Interface substitutions in a nanobody designed against a death-on-curing family toxin

The target is a type II toxin-antitoxin system death-on-curing family toxin from Bacteroidota.

Target sequence: MISTDEAIGIHKLLIDTFGGSKGIRDKDALQSALFRPYQTFEEKELYPSPENKASAMLEIIISNHPYLDGNKRIGYVLMRLILIENGTDIKASEEEKFEFILEVAKGKVKLEQIKAWIQLRLIKNVL

Starting nanobody, numbered sequentially along the chain: QVQLQESGGGLVQPGGSLRLSCAASGFTSNVISLYWVRQAPGEGREWVSVIRVGSGSTYYADSVKGRFTIARDNVKNTLYLLMDSLKSDDTAVYYCAANRISRSPGFLGIHWGQGTQVTVSS

Here is the predicted structure of the unmutated complex.
Amino acid sequence: MISTDEAIGIHKLLIDTFGGSKGIRDKDALQSALFRPYQTFEEKELYPSPENKASAMLEIIISNHPYLDGNKRIGYVLMRLILIENGTDIKASEEEKFEFILEVAKGKVKLEQIKAWIQLRLIKNVL
Amino acid sequence: QVQLQESGGGLVQPGGSLRLSCAASGFTSNVISLYWVRQAPGEGREWVSVIRVGSGSTYYADSVKGRFTIARDNVKNTLYLLMDSLKSDDTAVYYCAANRISRSPGFLGIHWGQGTQVTVSS
Repeated sequence: MISTDEAIGIHKLLIDTFGGSKGIRDKDALQSALFRPYQTFEEKELYPSPENKASAMLEIIISNHPYLDGNKRIGYVLMRLILIENGTDIKASEEEKFEFILEVAKGKVKLEQIKAWIQLRLIKNVL
Repeated sequence: QVQLQESGGGLVQPGGSLRLSCAASGFTSNVISLYWVRQAPGEGREWVSVIRVGSGSTYYADSVKGRFTIARDNVKNTLYLLMDSLKSDDTAVYYCAANRISRSPGFLGIHWGQGTQVTVSS
């Protein structure tokens, strides 16, 4: 699980690289988003697969909008980090990525559609 | 750019132990995680272990859990893999890798070391 302090540090690196306003808009929204992929009900994970967790992370970071700037970028990075730490990654062109992230931000793409988008693009992270 | 140099590989008998080292130099401020990855002859690469730079959280492949330990010395900027209870199927080239923030389309890029050979044989 990614800690709040680690997520803040990664966001700062992204802003330093790509520009934008540094800082958190809502720290409780950030903490909630980081925890959601790991939520349990009756001691069973609500998002049992890495792909489920990565999908949830992308969706909730973009929808909760916890940072002042760069929420789409940090959402995509954290999604990838979950996959990478479980031995996979995704391969997508800039155009595929841009269109997908935009549709997620507009609320047009639901969690199951995010999962499907990821699954179609899964690769081993070391290739 | 970050640069990675592995060392500590060699020939060891089954049940033996080795410590691999990975010296990191150059630009490391954008590195968010460090990996050990291995490649056995005629096979694809298999991730072995990862450590997150920010939190220090560690993860292991099931095939090495309880036998391998990943560790990082922040002062020396060195990553370690402590390998115990070695088996013949641990024979591989072991690579150190760094996952870092980059301008690539996915915002993350992987930088690889040169690799070090580990051979487990009687």

All structures and binding outcomes described here are predictions, with no experimental measurements behind them.

The first candidate combines S55K in the binder's CDR2 with G106E in CDR3. Originally, S55 hydrogen-bonds to target E6, and the G106 backbone to target R80. Predicted binding strength seems lower than for the starting design, which remains the current lead. K55 and E106 form salt bridges with target D5 and K97, respectively, but E106 also lies near target E94. Repulsion between these carboxylates may outweigh the gains, although S55K could also contribute.

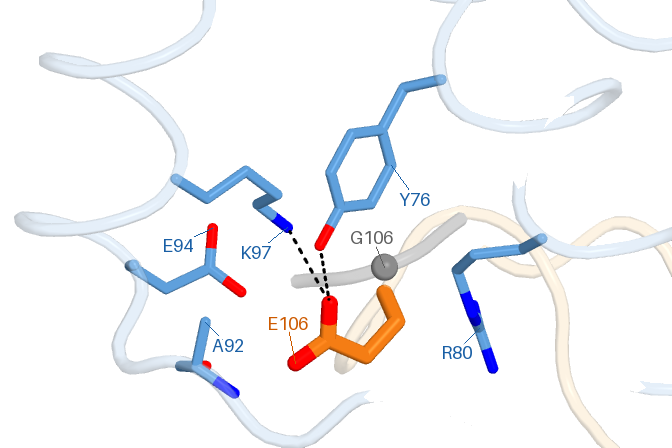
G106E beside target R80, E94 and K97, with the old side chain gray, the new one orange and target residues blue. Throughout, dashed lines are the polar contacts of just the one model drawn; some don't hold up in repeat predictions, and the text doesn't count them.

P105H replaces a CDR3 proline that rests against target E94 and hydrogen-bonds through its backbone to target K97. In the model, this variant looks like neither a better nor a worse binder than the current lead, and it is set aside. H105 trades those contacts for a backbone bond to target R80, plausibly an even exchange.

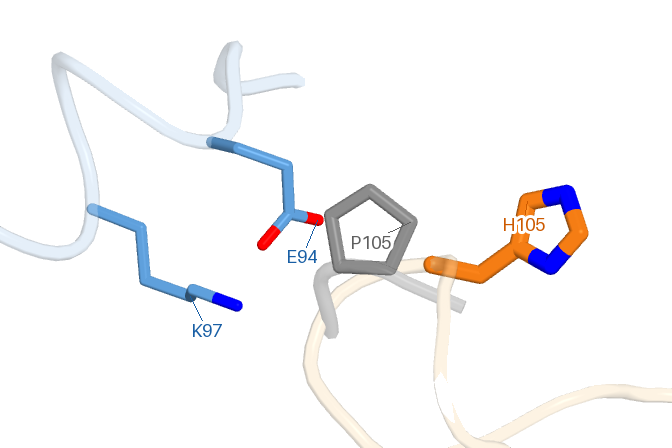
P105H with target E94 and K97.

Y35L and I101W alter a CDR1 tyrosine touching target I84 and a CDR3 isoleucine touching target L13 and L14. Modelled binding drops sharply. W101 extends to target T17, F18 and V77, but L35 only grazes I84, and binder F107 loses target Y76 and K97. The bulky indole may displace F107 from its site, though its effect cannot be separated from the loss of the tyrosine.

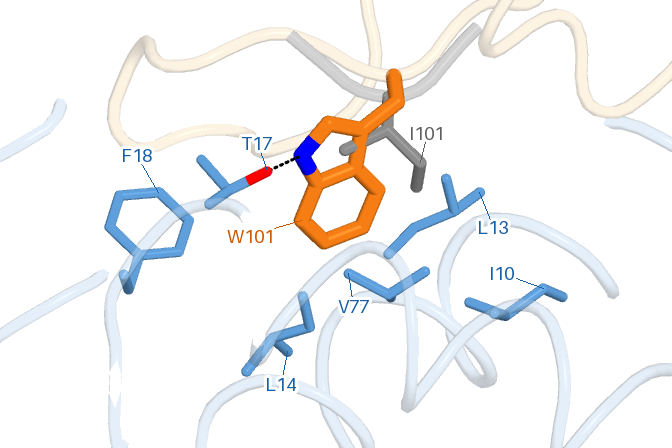
Binder I101W among target L13, L14, T17, F18 and V77.

S33R replaces a CDR1 serine that has only marginal contact with target L81. The substitution is expected to leave the binder holding the target more tightly, and this candidate becomes the current lead. R33 lies against L81 and forms salt bridges with target E6 and E85. Its length and positive charge appear to suit this acidic patch, more than offsetting the hydrogen bonds lost by binder S55 and Y59.

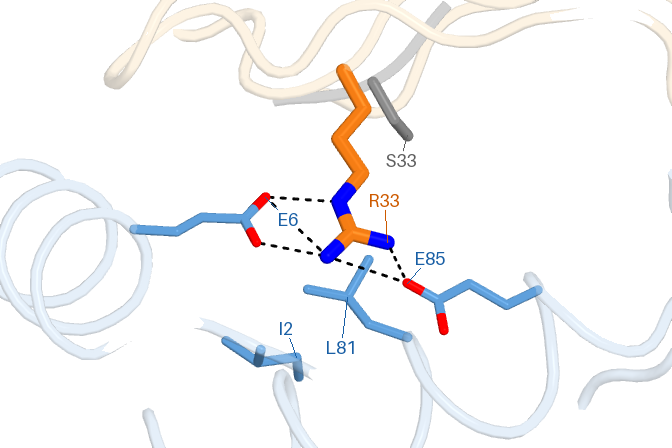
S33R with target E6, L81 and E85.

Y35L is next paired with R52T in CDR2. In the current lead, Y35 touches target L127, while R52 forms salt bridges with target E6 and E85 and a hydrogen bond to the target M1 backbone. Computed binding strength seems lower than for the current lead. L35 has no lasting contact, and T52 merely touches E6. Losing the charge pairs is a likely cost, possibly compounded by the smaller residue at 35.

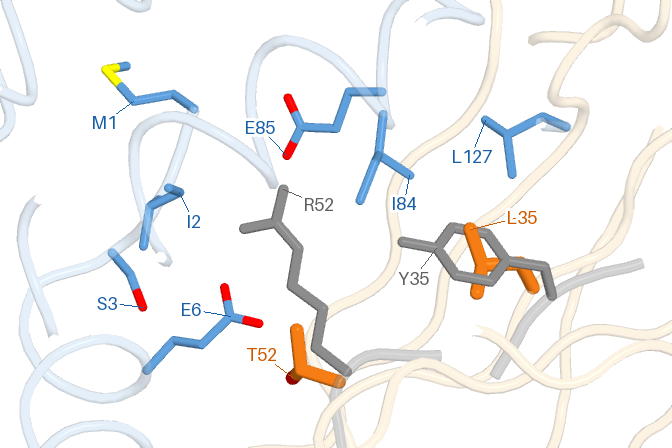
R52T and Y35L with target M1, E6, E85 and L127.

I32D puts an aspartate in place of a CDR1 isoleucine nestled against target I10 and L81. The variant looks, in prediction, like a far worse binder than the current lead. D32 stays beside I10 but loses L81. A carboxylate is costly to strip of water, and this nonpolar surface probably offers little in return.

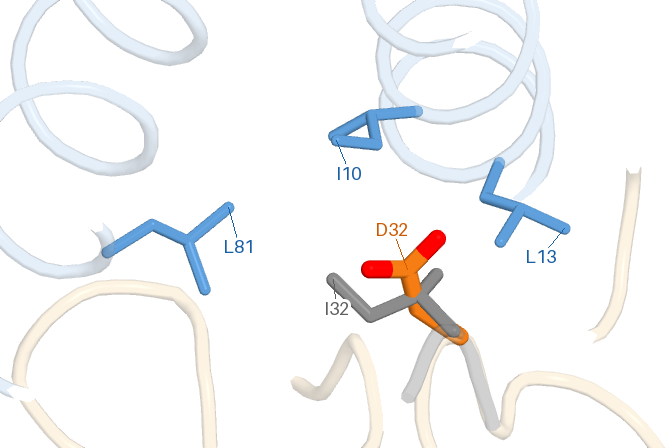
I32D with target I10, L13 and L81.

Y35V and L108V shorten the tyrosine beside target L127 and a CDR3 leucine that contacts target V77, R80 and L81. Binding drops, according to the model. V35 makes no persistent contact, and V108 retains only V77 and its backbone bond to R80. Binder R52, P105 and G106 also lose hydrogen bonds, suggesting that one or both valines are too small to keep the interface seated.

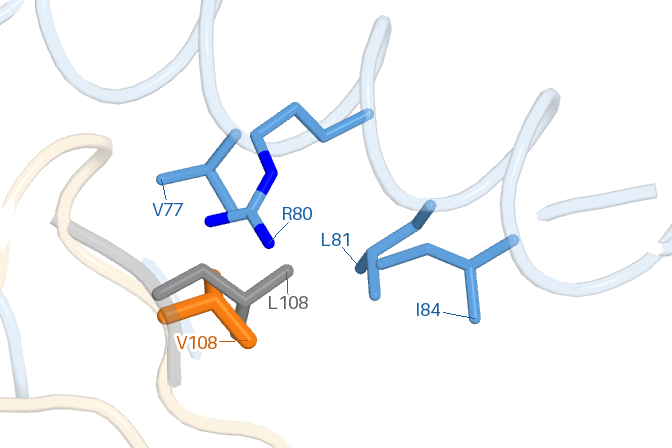
L108V with target V77, R80, L81 and I84.

V31I in CDR1 and G54F in CDR2 change residues that have no stable contact with the target. Together they are predicted to tighten binding, and both join S33R in the current lead. I31 still makes no regular contact, whereas F54 covers target G9, I10 and L13. Glycine leaves room on a helix face for a flat ring, so F54 is the likelier contributor, although it is not tested alone.

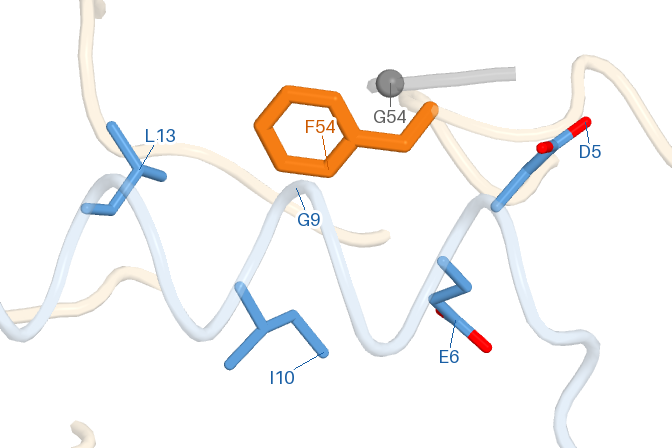
G54F with target G9, I10 and L13.

R52K and P105G replace the arginine that engages target M1, E6 and E85 and the proline whose backbone now bonds to target R80. Predicted binding strength seems level with the current lead, and neither is retained. K52 keeps the salt bridge to E85 but loses that to E6 and the bond to M1, while the G105 backbone bonds to target R80 and E94. Lysine may preserve enough of the electrostatic attraction that threonine removes, or the glycine may compensate.

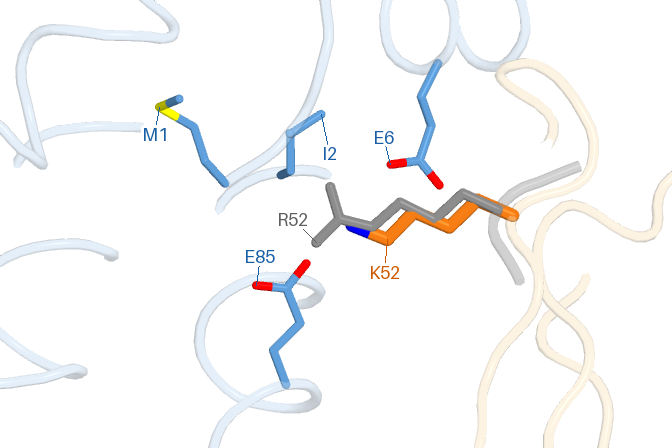
R52K with target M1, E6 and E85.

F107Y and I110Y both lie in CDR3, where F107 sits among target F18, R73, Y76, V77 and K97, and I110 touches target I84. The modelled variant looks like a better binder than the current lead and replaces it. Y107 keeps its neighbours, adds target L14 and hydrogen-bonds to K97. Y110 extends from I84 to target V126 and D89, hydrogen-bonding to the latter. Broader packing and new polar contacts could both help, and neither substitution can be credited alone.

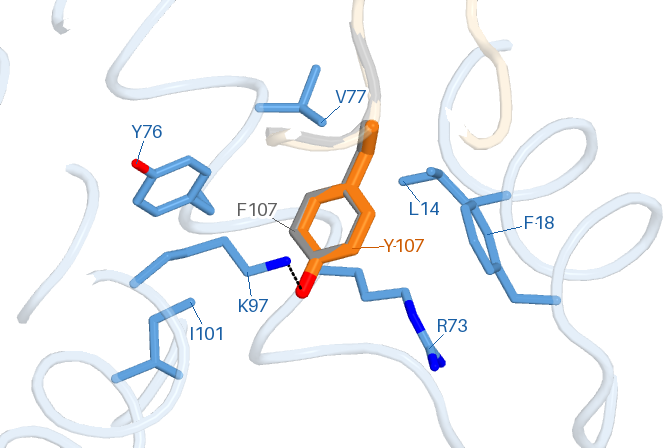
F107Y among target L14, F18, R73, Y76, V77 and K97.

P105Y and Y107V replace the proline, now against target E94, and the tyrosine just introduced between target F18, Y76 and their neighbours. Computed binding falls steeply. Y105 takes over contact with target R73 and Y76, while V107 meets target V77, R80 and I84. The loop appears to settle differently, suggesting that a ring at 105 cannot stand in for one at 107.

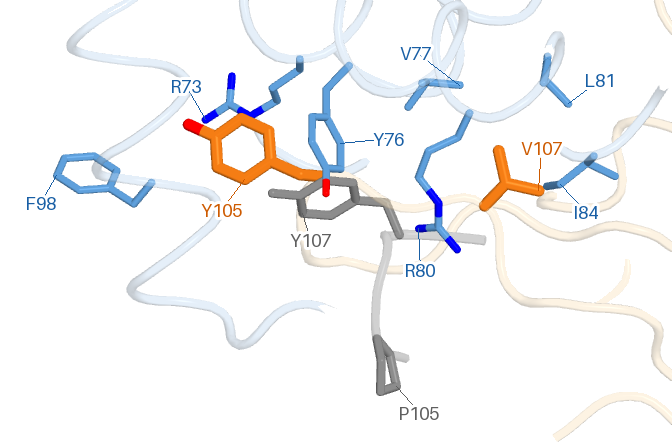
Y107V and P105Y near target R73, Y76, V77 and I84, with the old binder superimposed on the new pose.

F54Y adds a hydroxyl to the CDR2 ring covering target G9, I10 and L13. The binder is expected to hold the target just as tightly, and the current lead keeps F54. Y54 retains G9 and L13 but not I10, which suggests that the shared ring matters more than the hydroxyl.

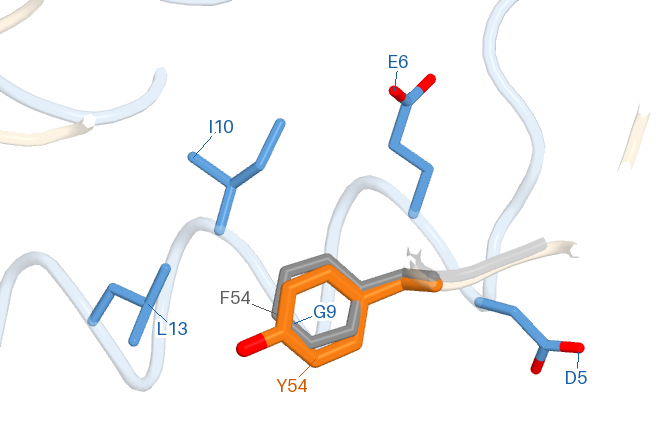
F54Y with target G9, I10 and L13.

G106R and L108F alter a CDR3 glycine whose backbone bonds to target R80 and E94 and a leucine lying against target R80 and L81. Modelled binding strength seems level with the current lead, so the pair is not kept. R106 reaches target F18, and F108 adds target V77 and I84. However, binder I101 loses some packing and binder Y107 loses its hydrogen bond to target K97, perhaps cancelling the gains.

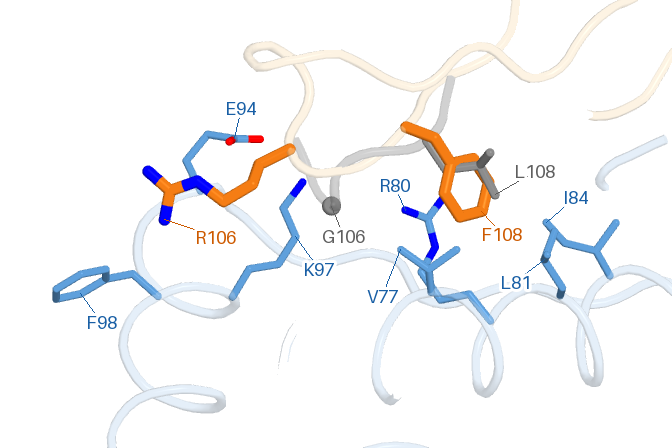
L108F and G106R with target V77, R80, L81, I84, E94 and K97.

N99I and Y107F replace a CDR3 asparagine that skims target L81 and I84 and the tyrosine bonded to target K97. In prediction, the variant looks neither better nor worse than the current lead, which stands. I99 contacts target I84 and L127, while F107 stays in its site without target L14 and K97. Either the hydroxyl contributes little or the isoleucine makes up for it.

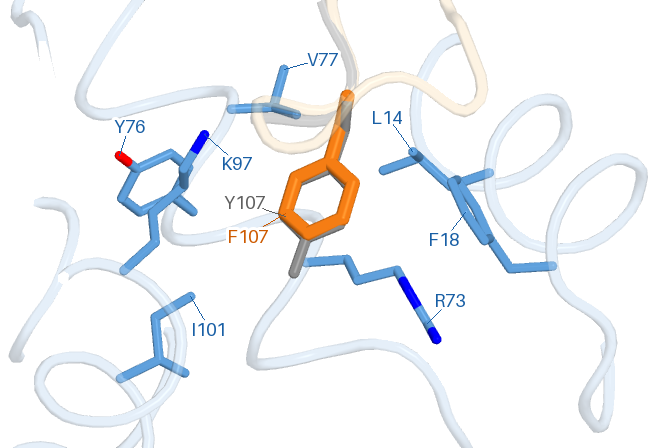
Y107F among target L14, F18, R73, Y76, V77 and K97.

S102L and Y110F change a CDR3 serine that brushes target F18 and the tyrosine spanning target I84, D89 and V126. Binding holds steady in the model, and neither is adopted. L102 remains peripheral, while F110 keeps I84 and exchanges its other contacts for target L127. The hydrogen bond to D89 may therefore be dispensable when a ring remains.

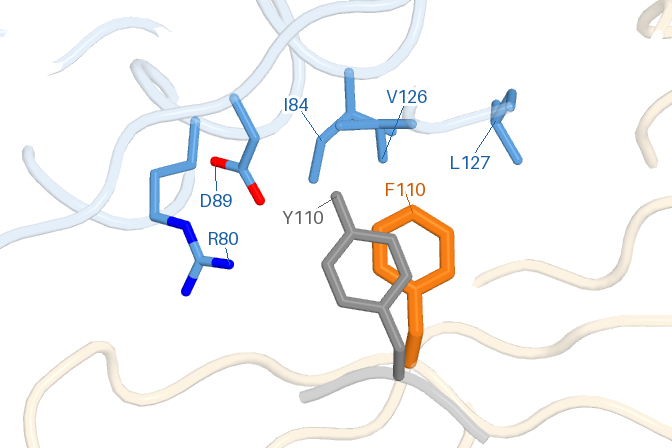
Y110F with target I84, D89, V126 and L127.

The best design overall carries V31I, S33R, G54F, F107Y and I110Y. It is predicted to bind far better than the starting nanobody, with a confidently modelled interface.

Final sequence: QVQLQESGGGLVQPGGSLRLSCAASGFTSNIIRLYWVRQAPGEGREWVSVIRVFSGSTYYADSVKGRFTIARDNVKNTLYLLMDSLKSDDTAVYYCAANRISRSPGYLGYHWGQGTQVTVSS

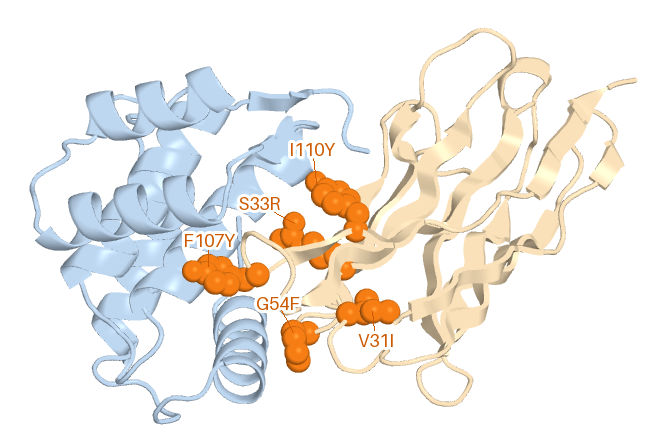
The final complex, with the target pale blue, the binder pale orange and side chains that differ from the start as orange spheres.

Against this target, the predictions favor a binder that combines positive charge with well-fitted nonpolar side chains. Long basic residues at binder positions 33 and 52 complement target E6 and E85, with arginine at 33 the only gain isolated by a single substitution. Along the target helices, the preferred binder has isoleucine at 32 and 101, leucine or possibly phenylalanine at 108, and phenylalanine or tyrosine at 54 and 107. Aromatic residues at binder positions 35 and 110 cover target I84 and the target's C-terminal tail, while the CDR3 backbone hydrogen-bonds to target R80 and E94.

The predictions disfavor aspartate at binder position 32. Less certainly, because the evidence comes from paired substitutions, they also disfavor lysine at 55, glutamate at 106, tryptophan at 101, tyrosine at 105, and short replacements at 35, 52, 107 and 108. Added bulk appears most useful where it reaches uncovered target surface without disturbing the main contacts of neighbouring residues.